# Tuning a nanobody against demethyldecarbamoylnovobiocin O-methyltransferase

The target is demethyldecarbamoylnovobiocin O-methyltransferase from Actinomycetes.

Target sequence: MHHRPTTALNLTELADWLLEHHGDTVDADRLPAIRSELEQLGARKSPGAVVELGCYQGAMALWMRAVLDATGQRDRHVHVYDSFQGLPERGSRDPELFAAGYLRAEPEQVLDLHARWGRTPPTIHPGWFTDTLPAQLPEKIAFAYLDGDYYDSIHTCLSVCVPRMTPGGTLIVDDYADLEANPQAWNGLPGVKAACEDYFDAPSPLEVISGAGDLAFGRYTAPVAGGGQ

Starting nanobody, numbered sequentially along its chain: QVQLVESGGGMVQPGGSLRLSCAASGFPFGSFSMSWVRRAPGKGPEWVSSINGDGRDTLYADSVKGRFTISRDNAKNTLYLQMNSLKPEDTALYYCAKTGAKRPGRVFDWGQGTQVTVSS

This is the structural model for those sequences.
Amino acid sequence: MHHRPTTALNLTELADWLLEHHGDTVDADRLPAIRSELEQLGARKSPGAVVELGCYQGAMALWMRAVLDATGQRDRHVHVYDSFQGLPERGSRDPELFAAGYLRAEPEQVLDLHARWGRTPPTIHPGWFTDTLPAQLPEKIAFAYLDGDYYDSIHTCLSVCVPRMTPGGTLIVDDYADLEANPQAWNGLPGVKAACEDYFDAPSPLEVISGAGDLAFGRYTAPVAGGGQ
Amino acid sequence: QVQLVESGGGMVQPGGSLRLSCAASGFPFGSFSMSWVRRAPGKGPEWVSSINGDGRDTLYADSVKGRFTISRDNAKNTLYLQMNSLKPEDTALYYCAKTGAKRPGRVFDWGQGTQVTVSS
């Protein structure tokens, strides 16, 4: 058994592997979209941490770590938050299909995945968002990926994350299905868009991001502080 | 190349049982959520049940809860559906499907199906 070398990561090799082994949670639209966000952080030298809210088994967390390493951002901290107990109880805006406890993962799966690819694991914050985010979410966030699925989860994530976004920082809400702007969006989690509509003032500040398939991203860019004196 | 081959269908009287199997190949079976979907005559596809890659999380349509049990054997690359207390309305072509973890209605790949007929 050979020692795993600490060689330069080939992002194409990792993307192909993730699509093959974790294609039920990441895909050919999501990986390049998130890569583009992190490349822009590196180019702008934006201060702050990268956070994933709802990390499941850690496939996207590993992708984000690899992109940060490949773009001169090795010192940028990644934090992930998940109950590791699956989905909470659904609300009235959420689909009836999924029961509480669905999508359960273990923190060890996140650790094992990063170890497989020789990457520094994220700081892992087990627990419900209402319990973890107020105290454990970094004070400065450069990029946030919100994958919490249900109305209450997304609304809580927005309420804590948005005020902590650094100027020009970006936040992606997964499963944000605006069918008028993106008719091919997957719309199986309607609580997500509802939470965004309740959190943000009209007109919505979210940019609708589509893909080749059914990608449903909403992109928020935190305001840049005025340049006037 | 992804292949999904269902078997175990047949004719059965109301109240009877059947066990469906799906042999999977061409992808890392244990890494993917799997679903059973059925199509009754003249109807569109209806999602029946899903199971995540490691087999710990299962979902059921209300119409089958308590009567059907989904399971998988990752060492054999096989998905199962145990169907008990069968009713005439369960008559359908049953498909094995490779699906998303939180998107069980999003089908990446289908089998050809196995017919289940429940009649006296």
């Amino acid at each position: 058994m050979h020692h795993r070398p600490t060689t330069a990561l080939n992002l194409t090799e990792l993307a192909d592997w993730l699509l093959e082994h974790h294609g039920d949670t990441v895909d050919a639209d999501r990986l390049p979209a998130i890569r583009s966000e992190l490349e822009q952080l590196g180019a702008r030298k934006s201060p702050g941490a990268v956070v994933e809210l709802g990390c499941y088994q850690g496939a996207m967390a590993l992708w984000m770590r690899a992109v940060l390493d490949a773009t001169g951002q090795r010192d940028r901290h990644v934090h992930v938050y998940d109950s590791f107990q699956g989905l909470p109880e659904r609300g009235s805006r959420d689909p009836e299909l999924f029961a509480a406890g669905y999508l359960r993962a273990e923190p060890e799966q996140v650790l094992d995945l990063h170890a497989r690819w020789g990457r520094t694991p994220p700081t892992i914050h087990p627990g419900w968002f209402t319990d973890t985010l107020p105290a454990q979410l970094p004070e400065k966030i450069a990029f946030a990926y919100l994958d919490g699925d249900y109305y209450d989860s997304i609304h809580t994530c927005l309420s804590v994350c948005v005020p902590r976004m650094t100027p020009g920082g970006t936040l992606i809400v997964d499963d944000y299905a605006d069918l008028e702007a993106n008719p091919q969006a997957w719309n199986g989690l309607p609580g997500v868009k509802a939470a965004c509509e309740d959190y943000f003032d009209a007109p919505s500040p979210l940019e609708v991001i589509s893909g080749a398939g059914d990608l449903a991203f909403g992109r928020y860019t935190a305001p840049v502080a005025g340049g006037g004196q | 190349q992804v292949q999904l081959v269902e078997s175990g269908g047949g004719m059965v009287q109301p109240g009877g049982s059947l066990r469906l199997s799906c042999a999977a190949s061409g992808f890392p079976f244990g890494s993917f959520s799997m679903s059973w979907v059925r199509r009754a005559p003249g109807k569109g596809p209806e999602w029946v049940s899903s199971i995540n890659g490691d087999g710990r999380d299962t979902l059921y349509a209300d119409s089958v809860k308590g009567r059907f049990t989904i399971s998988r054997d990752n060492a054999k690359n096989t998905l199962y559906l145990q169907m008990n207390s069968l009713k005439p309305e369960d008559t359908a072509l049953y498909y094995c499907a490779k699906t998303g973890a939180k998107r069980p209605g999003r089908v990446f790949d289908w089998g050809q199906g196995t017919q289940v007929t429940v009649s006296s």

Every structure here, and every gain, loss or neutral effect, is computed rather than measured.

## The CDR loops

Step 1. Binder Phe32 in CDR1 rests against target Glu20, Gly23 and Asp24, while Gly105 in CDR3 has no steady partner. What do p.Phe32Trp and p.Gly105Glu do together?

Prediction: The modelled interface improves greatly, and this variant becomes the parent sequence. Trp32 keeps the packing and adds a hydrogen bond to the target Glu20 backbone, while Glu105 hydrogen-bonds to target Trp186. The indole offers a donor that phenylalanine lacks, but either mutation could account for the gain.

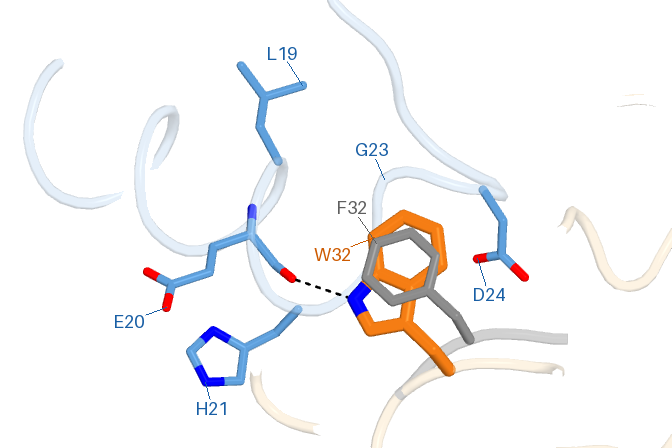
The p.Phe32Trp site, with the old side chain gray, the new one orange and target residues, including Glu20, Gly23 and Asp24, blue. These views use one predicted model apiece and draw its polar contacts as dashes; the description keeps to bonds found in a majority of the models.

Step 2. Binder Asn52 in CDR2 makes no consistent contact with the target. How does p.Asn52Leu fare?

Prediction: Predicted affinity is higher, and the mutation is kept. Leu52 lies against target Tyr102 and Leu103, which probably suit a nonpolar partner. Elsewhere, binder Ser33 gains hydrogen bonds to target Asp24.

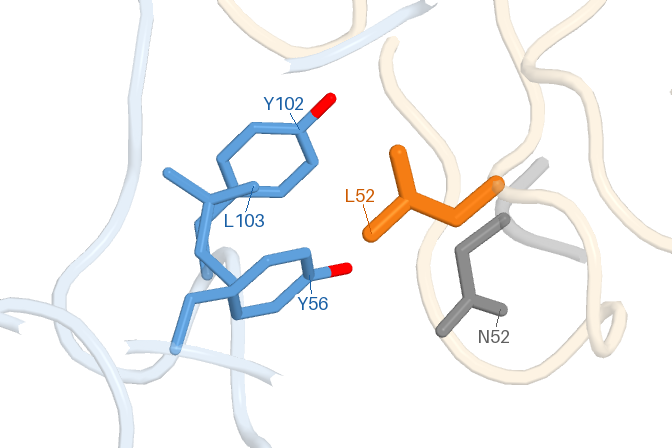
The p.Asn52Leu mutation beside target Tyr56, Tyr102 and Leu103.

Step 3. In CDR3, binder Lys102 touches target Leu103 and forms salt bridges with Asp147, Asp149 and Asp175. Binder Arg103 leans on target Trp186 and pairs with Asp214. What follows from p.Lys102Tyr with p.Arg103Leu?

Prediction: The pair is predicted to impair binding severely, so the parent sequence stands. Both new side chains touch target Trp186, but the salt bridges at both positions vanish. Packing apparently cannot replace charge pairing on this acidic surface, though the two effects cannot be separated.

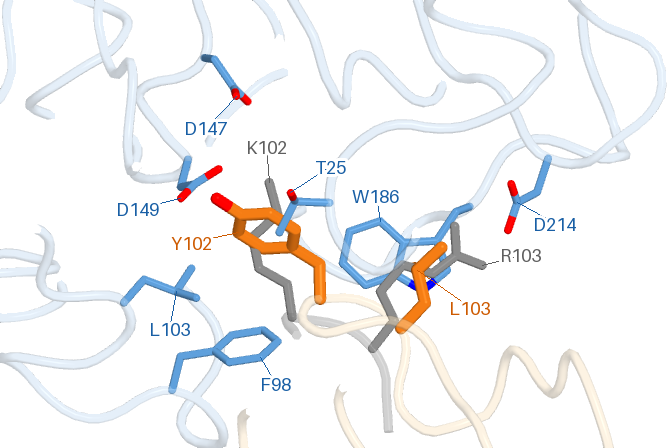
The p.Lys102Tyr and p.Arg103Leu mutations with target Asp147, Asp149, Trp186 and Asp214.

Step 4. Binder Leu52 covers target Tyr102 and Leu103, and binder Lys102 engages the aspartate cluster. What if both become larger, through p.Leu52Trp and p.Lys102Trp?

Prediction: Predicted affinity is far lower, and neither mutation is kept. Trp52 retains the leucine's partners. Trp102 reaches target Thr25, Tyr56, Leu103 and Asp149 but forms no salt bridge, and binder Ser33 lets go of target Asp24. The missing positive charge is again a likely cause.

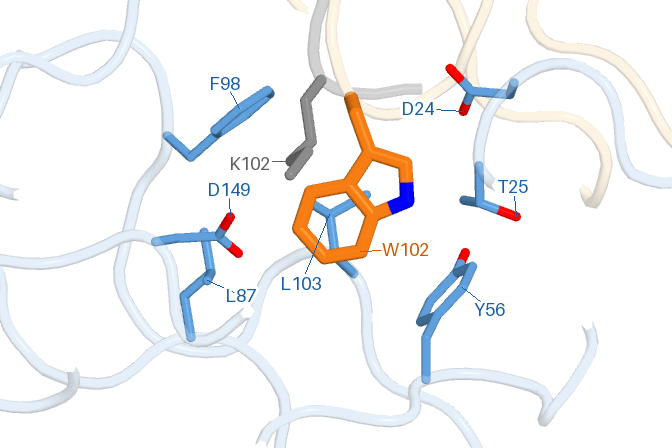
The p.Lys102Trp mutation among target Thr25, Tyr56, Leu103 and Asp149.

## Around target Tyr102 and His21

Step 5. Binder Leu52 has nonpolar partners, while Arg106 in CDR3 pairs with target Asp27, close to target Arg30. How does the interface respond to p.Leu52Glu and p.Arg106Tyr?

Prediction: The combination is computed to be unfavorable and is set aside. Glu52 trades the leucine's packing for a hydrogen bond to target Tyr56, and Tyr106 only grazes target Asp214. The lost packing, the lost salt bridge or both may be responsible.

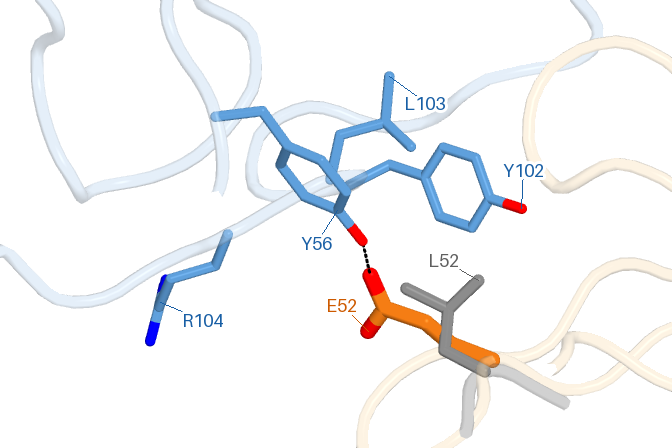
The p.Leu52Glu mutation near target Tyr56, Tyr102 and Leu103.

Step 6. Binder Leu59 in CDR2 nestles against target Leu97, Phe98 and Tyr102. What does p.Leu59Pro do on its own?

Prediction: The modelled interface deteriorates, so leucine stays. Pro59 still meets target Phe98 and Tyr102 but loses Leu97. Its compact ring probably covers less of this hydrophobic patch, and it may also strain the backbone.

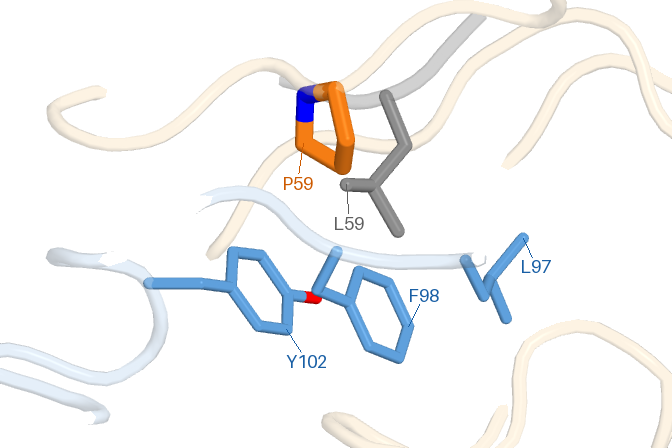
The p.Leu59Pro mutation with target Leu97, Phe98 and Tyr102.

Step 7. Binder Pro28 in CDR1 sits against Glu20 and His21 of a target helix, and binder Leu52 against target Tyr102 and Leu103. What comes of p.Pro28Thr with p.Leu52Asn?

Prediction: A large drop in predicted affinity leaves the parent sequence in place. Thr28 hydrogen-bonds to target Glu20 and still touches His21, whereas Asn52 merely brushes target Tyr56. Undoing step 2 plausibly explains part of the drop, and the threonine's share is unknown.

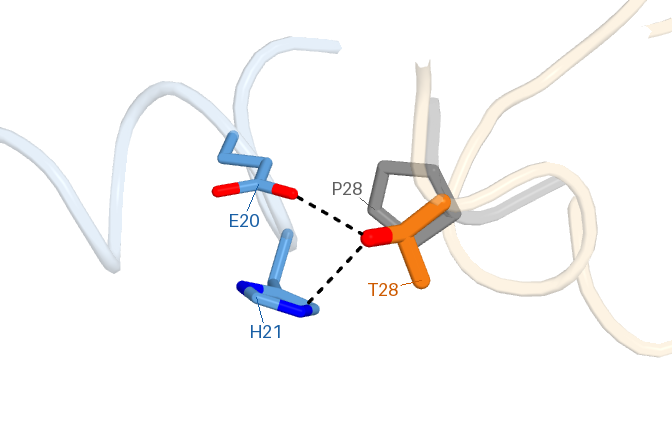
The p.Pro28Thr mutation beside target Glu20 and His21.

Step 8. Binder Leu52 spans target Tyr102 and Leu103, while Thr99 in CDR3 hardly reaches target Asp24. Where do p.Leu52Ile and p.Thr99Lys lead?

Prediction: Together they are predicted to impair binding, and both are dropped. Ile52 keeps target Tyr102 but loses Leu103, and Lys99 forms no salt bridge with Asp24. Side-chain shape may matter at position 52, although the lysine could also carry a cost.

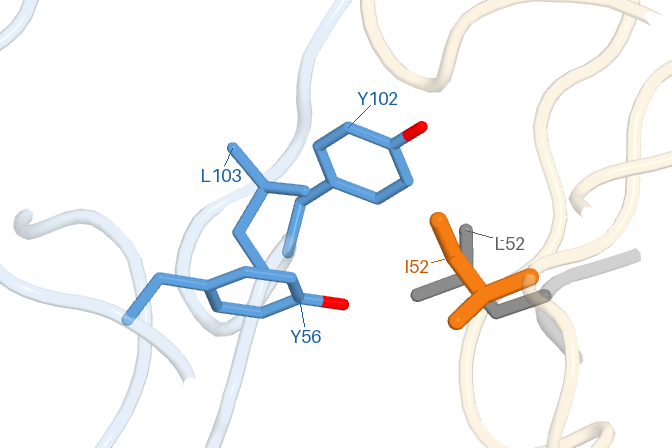
The p.Leu52Ile mutation with target Tyr56, Tyr102 and Leu103.

Step 9. In CDR1, binder Ser31 touches target His21, and binder Ser33 hydrogen-bonds to target Asp24. What is the effect of p.Ser31Ile plus p.Ser33Tyr?

Prediction: This variant is computed to be strongly unfavorable and goes no further. Ile31 still meets target His21, but Tyr33 leaves Asp24 for target Tyr102. Binder Leu52, Asp57 and Leu59 all lose contacts, suggesting that the large ring crowds CDR2.

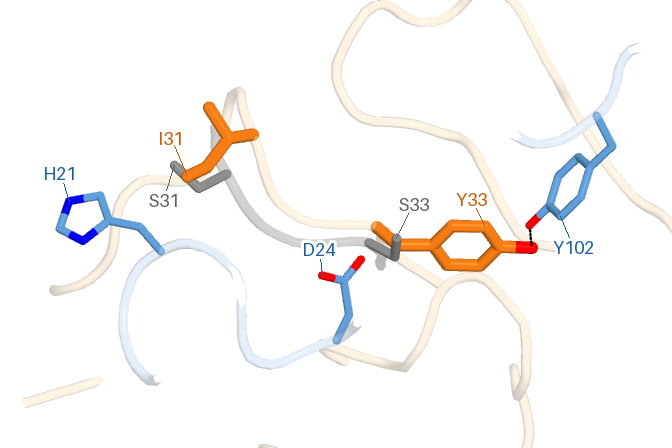
The p.Ser31Ile and p.Ser33Tyr mutations with target His21, Asp24 and Tyr102.

Step 10. Binder Leu59 contacts target Leu97, Phe98 and Tyr102, and binder Arg103 contacts target Trp186 and Asp214. How do p.Leu59Val and p.Arg103Leu compare with the parent sequence?

Prediction: Predicted affinity is lower, so neither is adopted. The shorter Val59 misses target Phe98. The new leucine stays on target Trp186 but cannot pair with Asp214, and binder Glu105 loses its hydrogen bond to Trp186. Losses at either site could explain the result.

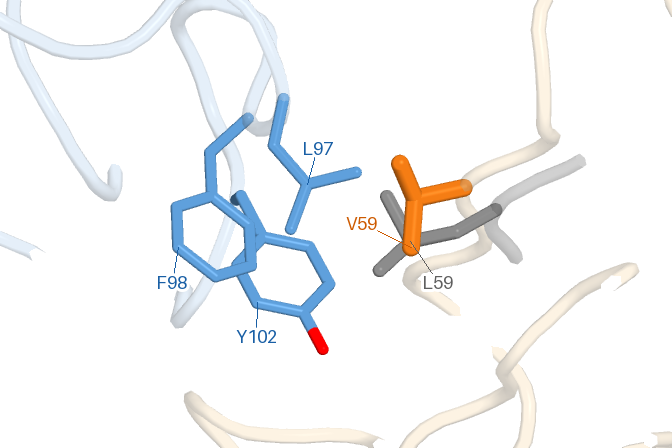
The p.Leu59Val mutation near target Leu97, Phe98 and Tyr102.

## CDR3 and the target's acidic loops

Step 11. Binder Ala101 lies against target Asp24, and its backbone hydrogen-bonds to that residue and to target Tyr102. What happens with p.Ala101Arg?

Prediction: The mutation is computed to be unfavorable, and alanine remains. Arg101 adds a salt bridge to target Asp24 and packing against Thr25, Tyr56 and Leu103, so its own contacts do not explain the result. Binder Ser33 loses its hold on Asp24, however, hinting that the long side chain displaces a useful neighbor.

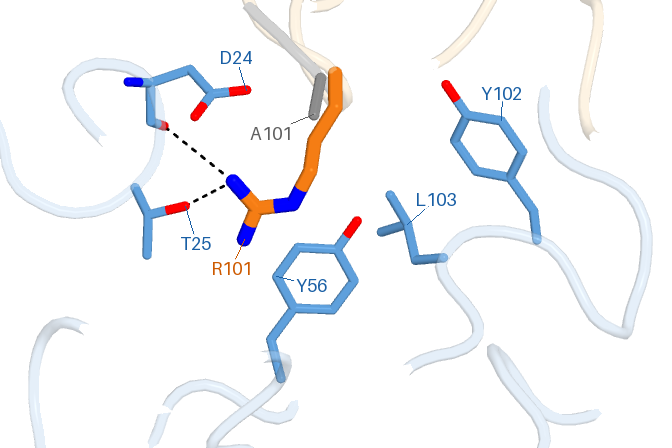
The p.Ala101Arg mutation among target Asp24, Thr25, Tyr56, Tyr102 and Leu103.

Step 12. Binder Gly100 only skims target Asp24, while binder Lys102 pairs with target Asp147, Asp149 and Asp175. What do p.Gly100Glu and p.Lys102Gln bring?

Prediction: The modelled interface deteriorates, and the parent sequence is unchanged. Gln102 replaces the salt bridges with a hydrogen bond to target Asp149, and Glu100 puts negative charge near target Asp27. Both probably match this acidic region less well.

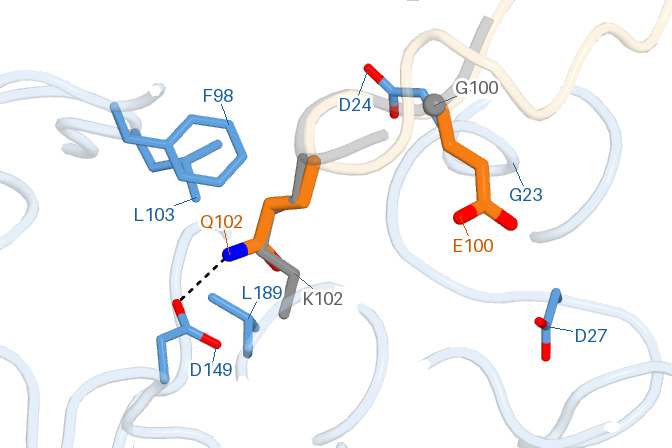
The p.Gly100Glu and p.Lys102Gln mutations with target Asp24, Asp27, Leu103 and Asp149.

Step 13. Binder Gly100 and Phe108 make only glancing contact with target Asp24 and Gly23, respectively. How do p.Gly100Pro and p.Phe108Tyr fare?

Prediction: The pair is predicted to improve binding and joins the parent sequence. Neither new residue makes much contact, but binder Arg103 gains a salt bridge to target Asp27 and packing against Asp214. Proline may steady CDR3, although the tyrosine could also contribute.

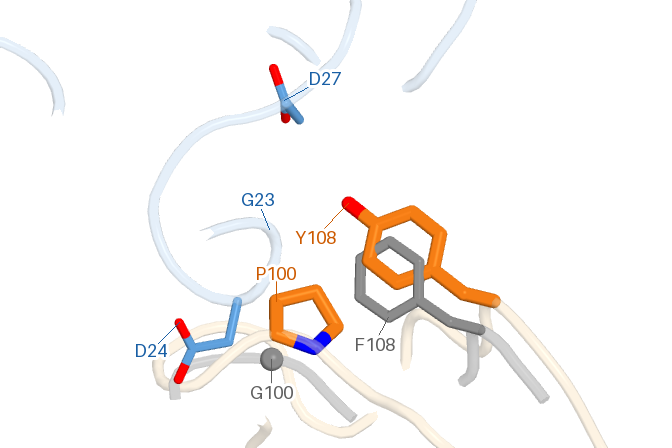
The p.Gly100Pro and p.Phe108Tyr mutations near target Gly23, Asp24 and Asp27.

Step 14. Binder Pro100 scarcely meets target Asp24, while binder Arg103 now bridges target Asp27 and Asp214 and rests on Trp186. What results from p.Pro100Lys with p.Arg103Leu?

Prediction: Predicted affinity is much lower, and both are discarded. Lys100 pairs with target Asp27 but sits near the like-charged Arg30, and the new leucine retains only target Trp186. Losing polar contacts at position 103, the proline's rigidity or both may be the cause.

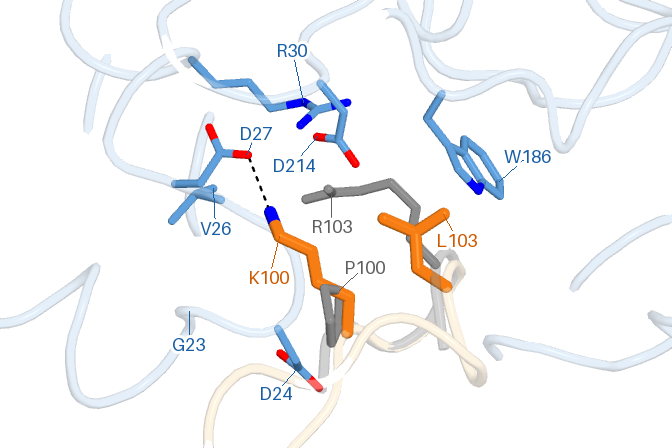
The p.Pro100Lys and p.Arg103Leu mutations with target Asp24, Asp27, Arg30, Trp186 and Asp214.

Step 15. Besides contacting target Asp27, Trp186 and Asp214, binder Arg103 lies close to the positive target Arg30. What does p.Arg103His do?

Prediction: Predicted affinity is about the same, and the parent sequence is retained. His103 both packs against and hydrogen-bonds to target Trp186 and Asp214. Salt bridges therefore seem dispensable here when other polar contacts replace them.

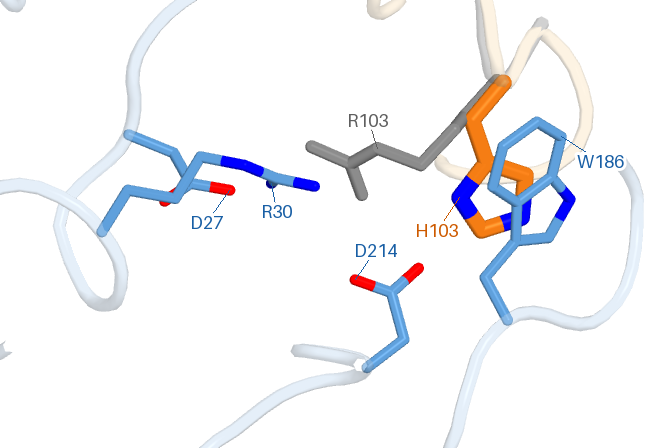
The p.Arg103His mutation with target Asp27, Arg30, Trp186 and Asp214.

## The whole interface

The best design of the series carries p.Phe32Trp, p.Asn52Leu, p.Gly100Pro, p.Gly105Glu and p.Phe108Tyr. Its interface is modelled with confidence, and its predicted affinity is far higher than that of the starting nanobody.

Final sequence: QVQLVESGGGMVQPGGSLRLSCAASGFPFGSWSMSWVRRAPGKGPEWVSSILGDGRDTLYADSVKGRFTISRDNAKNTLYLQMNSLKPEDTALYYCAKTPAKRPERVYDWGQGTQVTVSS

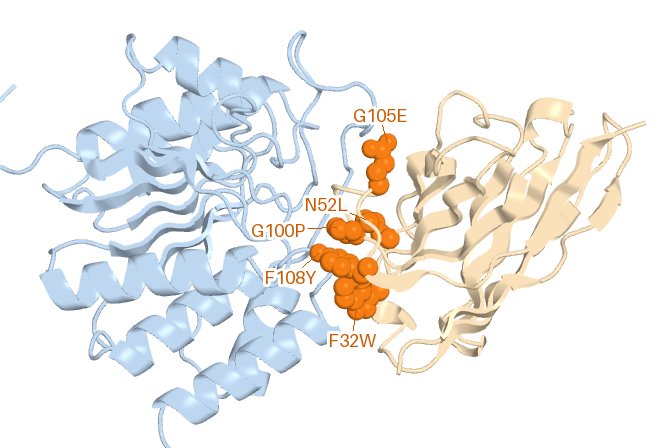
The final complex, with the target pale blue, the binder pale orange and side chains that differ from the start as orange spheres.

In CDR3, the predictions favor lysine at binder position 102, facing target Asp147, Asp149 and Asp175. Every uncharged replacement tried there fares worse, though always alongside another mutation. Position 103 suits arginine or histidine, which combine packing on target Trp186 with polar contact to Asp214, and position 101 does better with alanine than with arginine. Pro100 with Tyr108 is favored as a pair, as is Glu105 with Trp32 of CDR1.

In CDR2, the predictions favor leucines at positions 52 and 59 to cover target Leu97, Phe98, Tyr102 and Leu103. In CDR1, a small hydrogen-bonding residue at position 33 appears to suit target Asp24. With the caution that most were tried in combination, the changes to avoid are shorter side chains at 59, polar ones at 52, bulk at 33, charge at 100 and leucine at 103.